# Mutating an antibody Fv against anaerobic dehydrogenase

Target, anaerobic dehydrogenase: MAEFTKVSKVLLESNGIYFIECPGCKTLHPLHVGQHHKVRWDFDGNLEKPTFSPSLMVNGGHSSQCHSFIRNGQIQFLSDCHHALAGQTVDLPEVEEL

Starting Fv, numbered sequentially along each chain: VH: EVQLQESGPSLVKPSQTLSLTCSVTGDPSSYEVWSWIRKFPGNKLEYMGYINFKGKTYYHPSLKSRISITRDTSKNQYYLQLNSVTTEDTATYYCASETKPVWGAGTTVTVSS VL: DIVLTQSPATLSVTPGDSVSLSCRASQSLGFSLHWYQQKSHESPRLLIKYIFLRRSGIPSRFSGSGSGTDFTLSINSVETEDFGMYFCQQTRSLPETFGGGTKLEIK

The predicted pose of the binder on its target:
């Protein structure tokens, strides 16, 4: 089992991968940064109000599709999300205790 | 902080419509999602559906023909309507705000002649 | 629908015992597995979300683990206030579903 570290109020990290809580999908979404992973995001380094570029697509084409931008500590859900928060911009949830 | 309280009849006759109100106090988020969950005798929980901040709904497939979830945002109230009830709809009904989450205290409804 | 199977149905223990409650899913859940406690005459209370993240205010004796289809809630040194029902919940697919529960009771 990978070990997780809370690196800010809104970010977890494990083995060089960042994770955010997604209030639309009610799950954690991974974001690979600057690693040997073929799909990578640019991270601005702001742990408290992170920006990751480009957009995040999870389960594209499936009934659980989630599509968003993560900018300045907020998650902007696009209208093509298949969950209750489609089209809404919300603050990234604070991560609970480990 | 958000508080939820369910209200409505405790006894409904078979074939009638069950109508419940969820009254919300405190300071809910503008993007909140409101759901209804019921707990049958024997501790089985069933997610019934939701209504989101734009009024879009989701209903459990087994209830879709007879359930309606609506809202009155000016009163901060959310409503469950369940048509054509039977004794199998006897349960404790909860409303919840999903983004916290926070559950109401629950209201017990018995469906009986 | 994703089926969650909890075991055992009832767990009889003495305060101070350490216990593990099992939840098995019919499909892989990723991180979308959560644990609730419900005491008599109370509404359900979230203990742990995303397998292992303890809700603020929940005692550290509660912990969650697992992956894929097999998940565990552990209570280290059960206290008298811990007796009641425990449910797992999945949010991977709609409709969201709950396990049948484990009753934790005094021996």
């Amino acid at each position: 089992m990978a070990e997780f570290t809370k690196v800010s109020k809104v970010l977890l990290e494990s083995n060089g991968i960042y994770f955010i809580e997604c209030p639309g999908c009610k799950t954690l979404h991974p974001l690979h940064v600057g690693q040997h992973h073929k799909v990578r995001w640019d991270f601005d380094g702001n742990l408290e109000k992170p920006t990751f570029s480009p957009s995040l697509m999870v389960n594209g084409g499936h009934s659980s599709q989630c599509h968003s931008f993560i900018r300045n500590g907020q998650i902007q859900f696009l209208s093509d999300c298949h969950h209750a928060l489609a089209g809404q911009t919300v603050d990234l949830p604070e991560v609970e205790e480990l | 902080e958000v508080q939820l309280q369910e209200s409505g009849p405790s006894l409904v006759k078979p074939s009638q419509t069950l109508s419940l109100t969820c009254s919300v106090t405190g300071d809910p988020s503008s993007y909140e999602v409101w759901s209804w969950i019921r707990k049958f005798p024997g501790n089985k929980l069933e997610y019934m559906g939701y209504i989101n901040f734009k009024g879009k709904t989701y209903y459990h497939p087994s209830l879709k023909s007879r359930i309606s979830i609506t809202r009155d945002t000016s009163k901060n109230q959310y409503y469950l309507q369940l048509n054509s009830v039977t004794t199998e709809d006897t349960a404790t009904y909860y409303c919840a705000s999903e983004t916290k989450p926070v559950w109401g205290a629950g209201t017990t409804v018995t469906v009986s002649s | 629908d994703i089926v969650l199977t909890q075991s055992p149905a009832t767990l009889s223990v003495t305060p101070g015992d350490s216990v593990s409650l099992s939840c098995r899913a019919s499909q892989s859940l990723g991180f979308s597995l959560h644990w609730y406690q419900q005491k008599s005459h109370e509404s359900p209370r979230l203990l742990i979300k995303y397998i292992f993240l303890r809700r603020s205010g929940i005692p550290s004796r509660f912990s969650g683990s697992g992956s894929g289809t097999d998940f565990t809630l552990s209570i280290n040194s059960v206290e008298t206030e811990d007796f009641g029902m425990y449910f797992c919940q999945q949010t991977r697919s709609l409709p969201e579903t709950f396990g049948g529960g484990t009753k934790l009771e005094i021996k």

All structures and binding changes here are computed predictions, not laboratory measurements.

## Candidate 1: VH Y31S

VH Tyr31, in CDR-H1, rests on target Leu85 and Val90. There is reason to expect that serine strengthens binding, and this becomes the parent sequence. VH Ser31 meets target Gln88, while VH Asn52 gains packing against target Ala84. Removing the ring may let these loops settle closer.

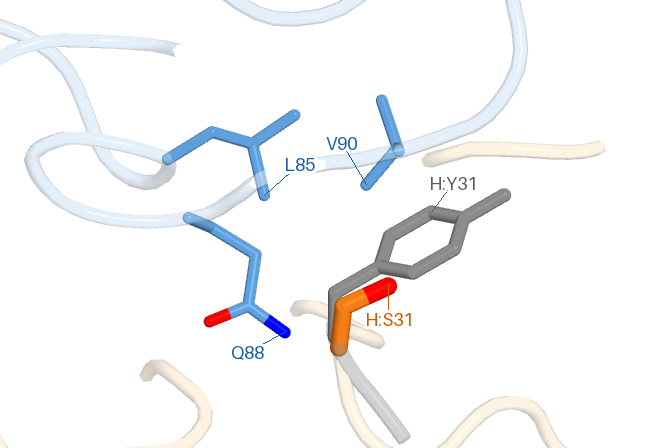
VH Y31S near target Leu85, Gln88 and Val90, with the old side chain gray, the new orange and the target blue. Here and below, any dashes link polar atoms that lie close in one sampled model; some don't hold up in repeat predictions, and the text doesn't count them.

## Candidate 2: VH S31T + VL S32Y

VH Ser31 touches target Gln88; VL Ser32, in CDR-L1, hydrogen-bonds to target Thr27. This variant is predicted to bind far more weakly than the parent sequence. No reliable pose emerges, so crowding by tyrosine is only a guess.

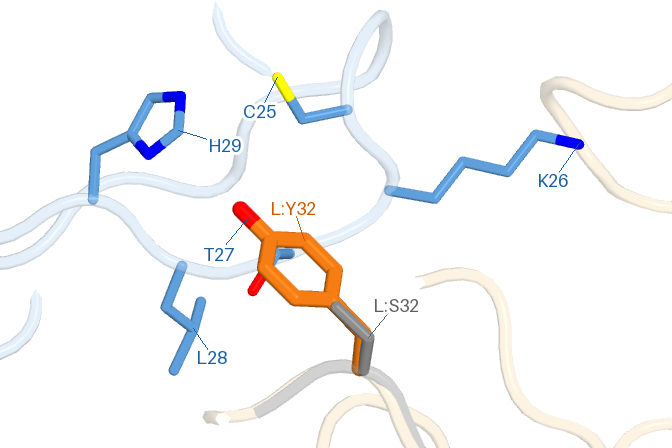
VL S32Y, overlaid on the earlier pose, beside target Cys25 through His29.

## Candidate 3: VH S29V + VH K56N

Neither original residue, in CDR-H1 and CDR-H2 respectively, touches the target consistently. Predicted affinity class: compromised. The replacements make no lasting contact either, but VH Ser31 loses target Gln88, suggesting an indirect effect on loop shape.

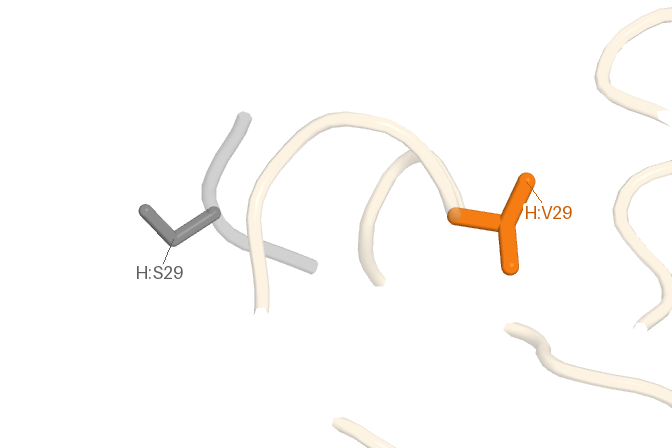
VH S29V, with the old binder overlaid on the new pose.

## Candidate 4: VH F53P + VL L53F

In the CDR2 loops, VH Phe53 contacts target Leu85 and Gln88, and VL Leu53 contacts target Leu12, Val95 and Leu98. Stronger binding is expected, and both mutations are kept.

VH Pro53 retains its partners, while VL Phe53 spans target Phe4, Leu12, Leu28, Glu96 and Leu98. Fuller hydrophobic coverage may outweigh lost backbone hydrogen bonds to target Glu96 and Glu97, though proline could also contribute.

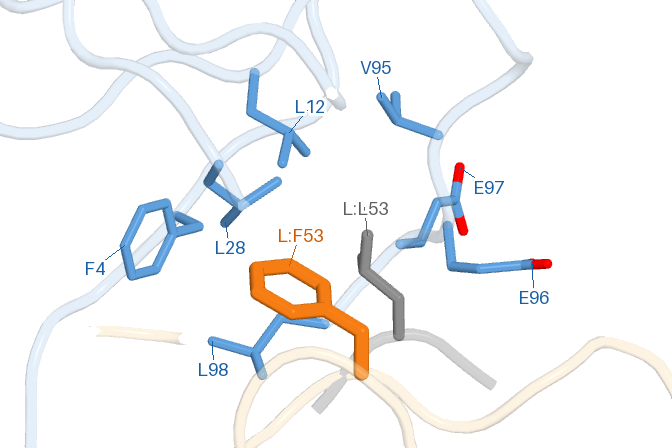
VL L53F among target Phe4, Leu12, Leu28 and Leu98.

## Candidate 5: VH P28V

VH Pro28, in CDR-H1, has no stable target contact. The variant matches the parent sequence in modelled binding and is set aside. Valine also stays off the interface, which probably explains the tie.

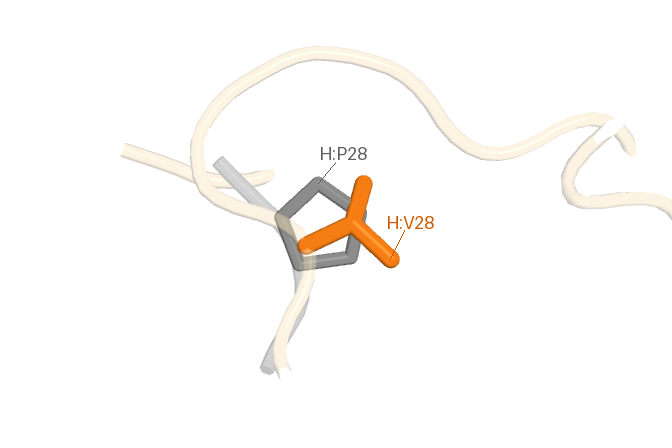
VH P28V, with no target residue close enough to draw.

## Candidate 6: VL S32I + VL R54K

VL Ser32 hydrogen-bonds to target Thr27, and VL Arg54, in CDR-L2, grazes target Glu96. Predicted affinity class: severely compromised. The complex cannot be placed confidently. Isoleucine lacks serine's hydroxyl and may be too bulky, although its effect is not isolated.

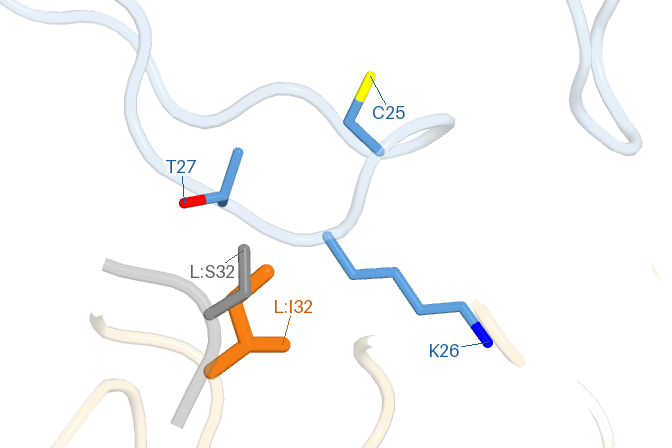
VL S32I beside target Cys25, Lys26 and Thr27.

## Candidate 7: VL Y50Q + VL F53I

VL Tyr50, in CDR-L2, hydrogen-bonds to target Glu21 and lies along Lys26 through Leu28; VL Phe53 covers the hydrophobic patch. Binding is expected to stay about level, so the parent sequence stands.

VL Gln50 preserves the hydrogen bond, while VL Ile53 reaches only target Val95. New contacts, including VL Lys49 to the target's Glu94 backbone and VL Phe52 to target Leu28, may compensate.

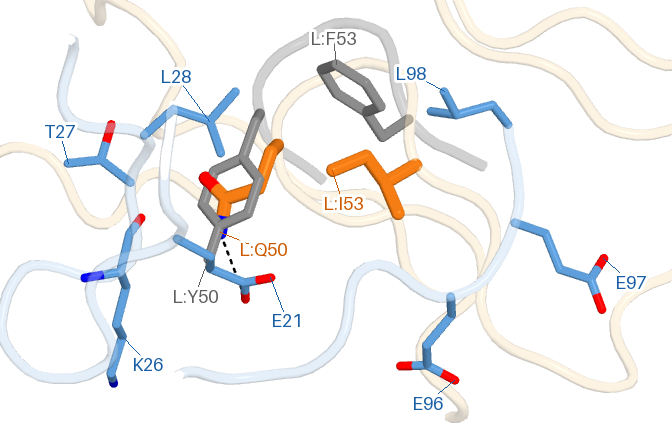
VL Y50Q + VL F53I near target Glu21, Leu28 and Leu98.

## Candidate 8: VH P101M

VH Pro101, in CDR-H3, makes no persistent target contact. The variant is about equal to the parent sequence in predicted binding and is not kept. Methionine reaches target Lys26 and neighboring residues gain contacts, without evident benefit.

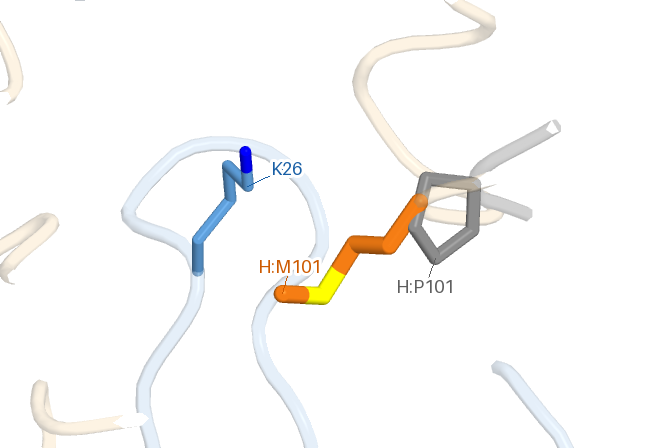
VH P101M beside target Lys26.

## Candidate 9: VH T99L + VL L94Y

In the CDR3 loops, VH Thr99 brushes target Pro23 and Leu85, while VL Leu94 lacks a steady partner. Predicted affinity class: improved. Both mutations join the parent sequence. VH Leu99 remains marginal, but VL Tyr94 now lies against target His83, a plausible source of the gain.

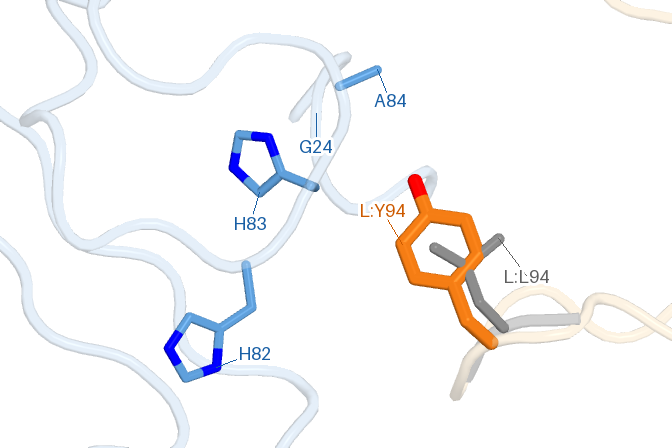
VL L94Y near target His82, His83 and Ala84.

## Candidate 10: VH Y50T + VL F52Y

VH Tyr50, in CDR-H2, covers target Ala84 and hydrogen-bonds to its backbone; VL Phe52, in CDR-L2, contacts target Phe4 and Leu98. There is reason to expect much weaker binding.

VL Tyr52 keeps its partners, but VH Thr50 hardly reaches target Ala84, and CDR-L3 loses target Ser64 and His83. Shortening VH Tyr50 seems the likelier cause.

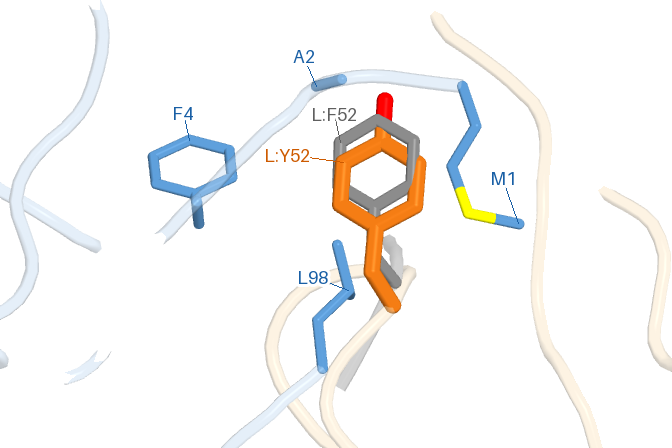
VL F52Y near target Phe4 and Leu98.

## Candidate 11: VL S32N + VL F52S

VL Ser32 bonds to target Thr27, and VL Phe52 sits against target Phe4 and Leu98. The variant is modelled as a weaker binder than the parent sequence. VL Asn32 adds a hydrogen bond to the target's Cys25 backbone, but VL Ser52 loses contact. The missing hydrophobic packing may outweigh the polar gain.

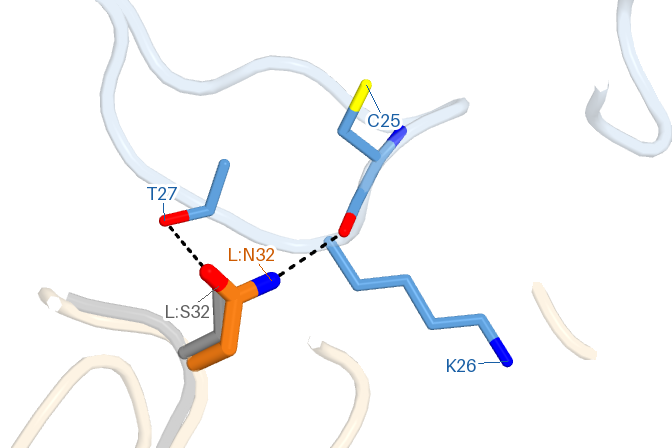
VL S32N beside target Cys25, Lys26 and Thr27.

## Candidate 12: VH L99F + VL S32N

VH Leu99 skims target Pro23 and Leu85; VL Ser32 bonds to target Thr27. Predicted affinity class: compromised.

VH Phe99 packs more fully and VL Asn32 adds bonds to the target backbone, while VL Phe52 loses target Phe4. These contacts do not readily explain the decline. Asparagine appears in both this candidate and the previous one, so it may carry its own cost.

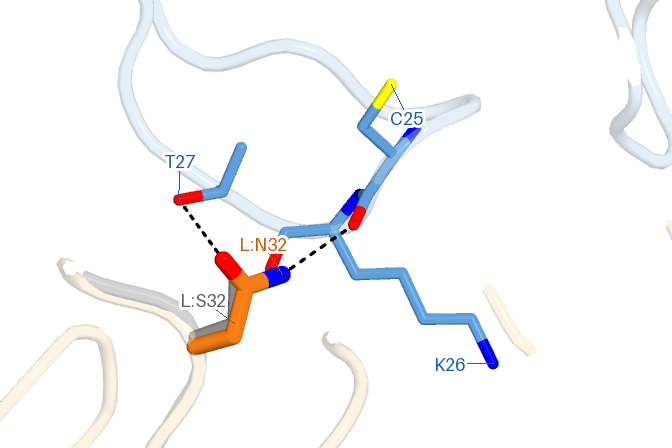
VL S32N with target Cys25 through Thr27.

## Candidate 13: VL F31H + VL Y50W

VL Phe31, in CDR-L1, contacts target Phe4, Phe19 and Leu28; VL Tyr50 bonds to target Glu21. Binding is expected to weaken sharply.

VL His31 loses target Phe19. VL Trp50 keeps its partners, but VL Ser32 trades target Thr27 for the Lys26 backbone. Histidine's polarity and tryptophan's bulk could both disturb the fit.

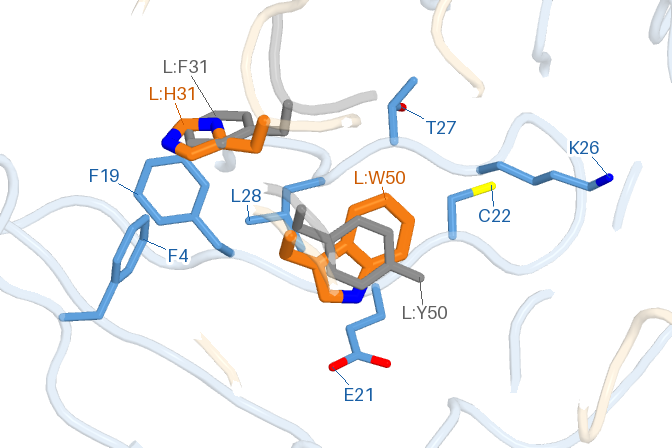
VL F31H + VL Y50W near target Phe4, Phe19, Glu21 and Leu28.

## Candidate 14: VL F31Y + VL R92D

VL Phe31 occupies the hydrophobic patch, and VL Arg92, in CDR-L3, hydrogen-bonds to target Ser64. The variant is predicted to bind more weakly than the parent sequence. VL Tyr31 keeps the packing, but VL Asp92 loses the bond. That loss, or burial of tyrosine's hydroxyl, may be responsible.

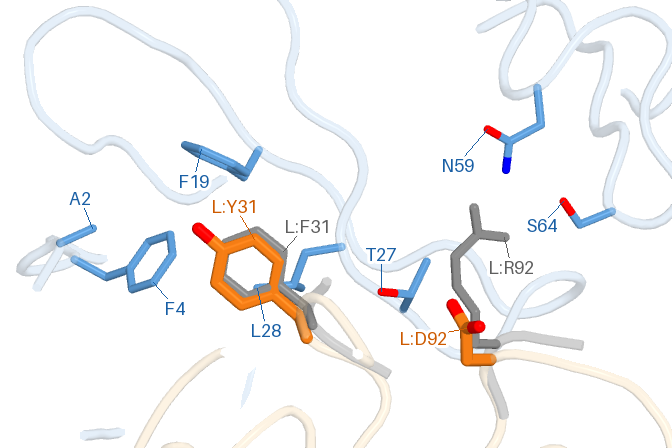
VL F31Y + VL R92D near target Phe4, Phe19 and Ser64.

## Candidate 15: VL T91V + VL E96D

Both CDR-L3 residues hold target Lys26: VL Thr91 bonds to its backbone and VL Glu96 forms a salt bridge. Predicted affinity class: compromised. Valine cannot make the hydrogen bond, and the shorter aspartate keeps the bridge but loses packing, probably loosening the hold on this lysine.

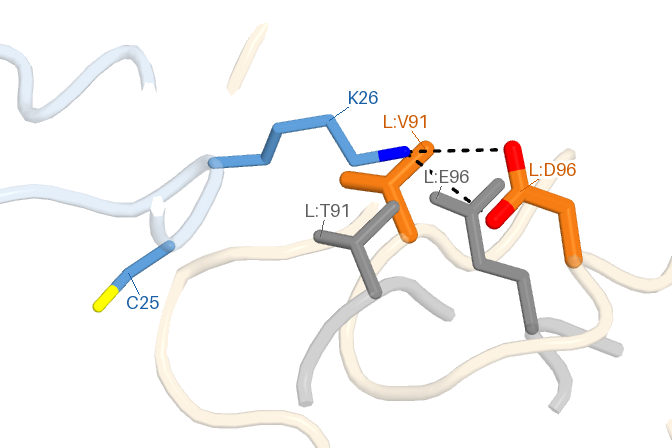
VL T91V + VL E96D beside target Cys25 and Lys26.

## Candidate 16: VH Y50I + VL Y94F

VH Tyr50 bonds to the target's Ala84 backbone, and VL Tyr94 touches target His83. Weaker binding is expected. Isoleucine only grazes the alanine, and phenylalanine loses the histidine, suggesting that one or both tyrosines secure this target loop.

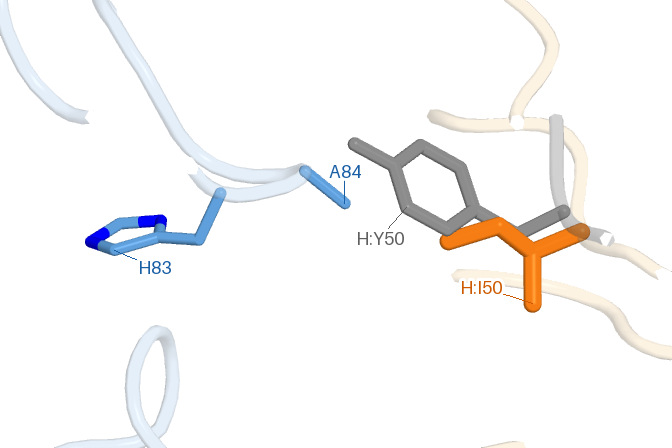
VH Y50I near target His83 and Ala84.

## Candidate 17: VH P53F + VH K54L

Both original CDR-H2 residues rest against target Gln88. The variant is computed to bind more weakly than the parent sequence. VH Phe53 keeps that contact, while VH Leu54 merely brushes target Ala86. Losing lysine's packing or proline's rigidity could explain the drop.

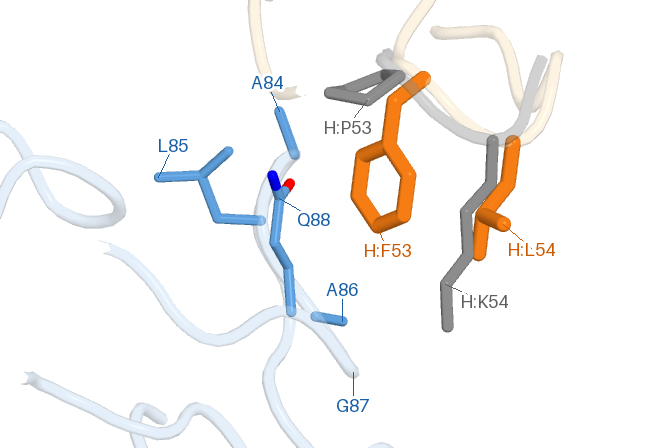
VH P53F + VH K54L along target Ala84 through Gln88.

## What the predictions favor

Candidate 9 is the best design, with far stronger predicted binding than the start. It carries VH Y31S + F53P + T99L and VL L53F + L94Y.

Final Fv: VH: EVQLQESGPSLVKPSQTLSLTCSVTGDPSSSEVWSWIRKFPGNKLEYMGYINPKGKTYYHPSLKSRISITRDTSKNQYYLQLNSVTTEDTATYYCASELKPVWGAGTTVTVSS VL: DIVLTQSPATLSVTPGDSVSLSCRASQSLGFSLHWYQQKSHESPRLLIKYIFFRRSGIPSRFSGSGSGTDFTLSINSVETEDFGMYFCQQTRSYPETFGGGTKLEIK

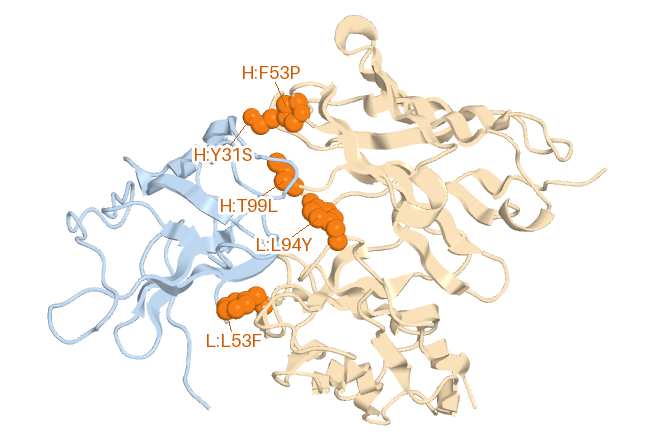
The final complex, with the target pale blue, the binder pale orange and the mutated side chains as orange spheres.

The predictions favor acidic residues at VH 98 and VL 96 around target Lys26, with VL Thr91 bonding to its backbone. Phenylalanines at VL 31, 52 and 53 cover the hydrophobic patch around target Phe4. VL 50 supplies a hydrogen bond to target Glu21, from tyrosine or, alongside VL Ile53, glutamine.

The target's His83 through Gln88 stretch suits tyrosines at VH 50 and VL 94, together with VH Asn52, Pro53 and Lys54, and serine over tyrosine at VH 31.

The predictions discourage enlarging VL Ser32, shortening VH Tyr50, making the hydrophobic contacts more polar, or giving up VL Arg92's hydrogen bond. Most of these preferences are inferred from paired mutations, and extra contacts alone do not ensure stronger predicted binding.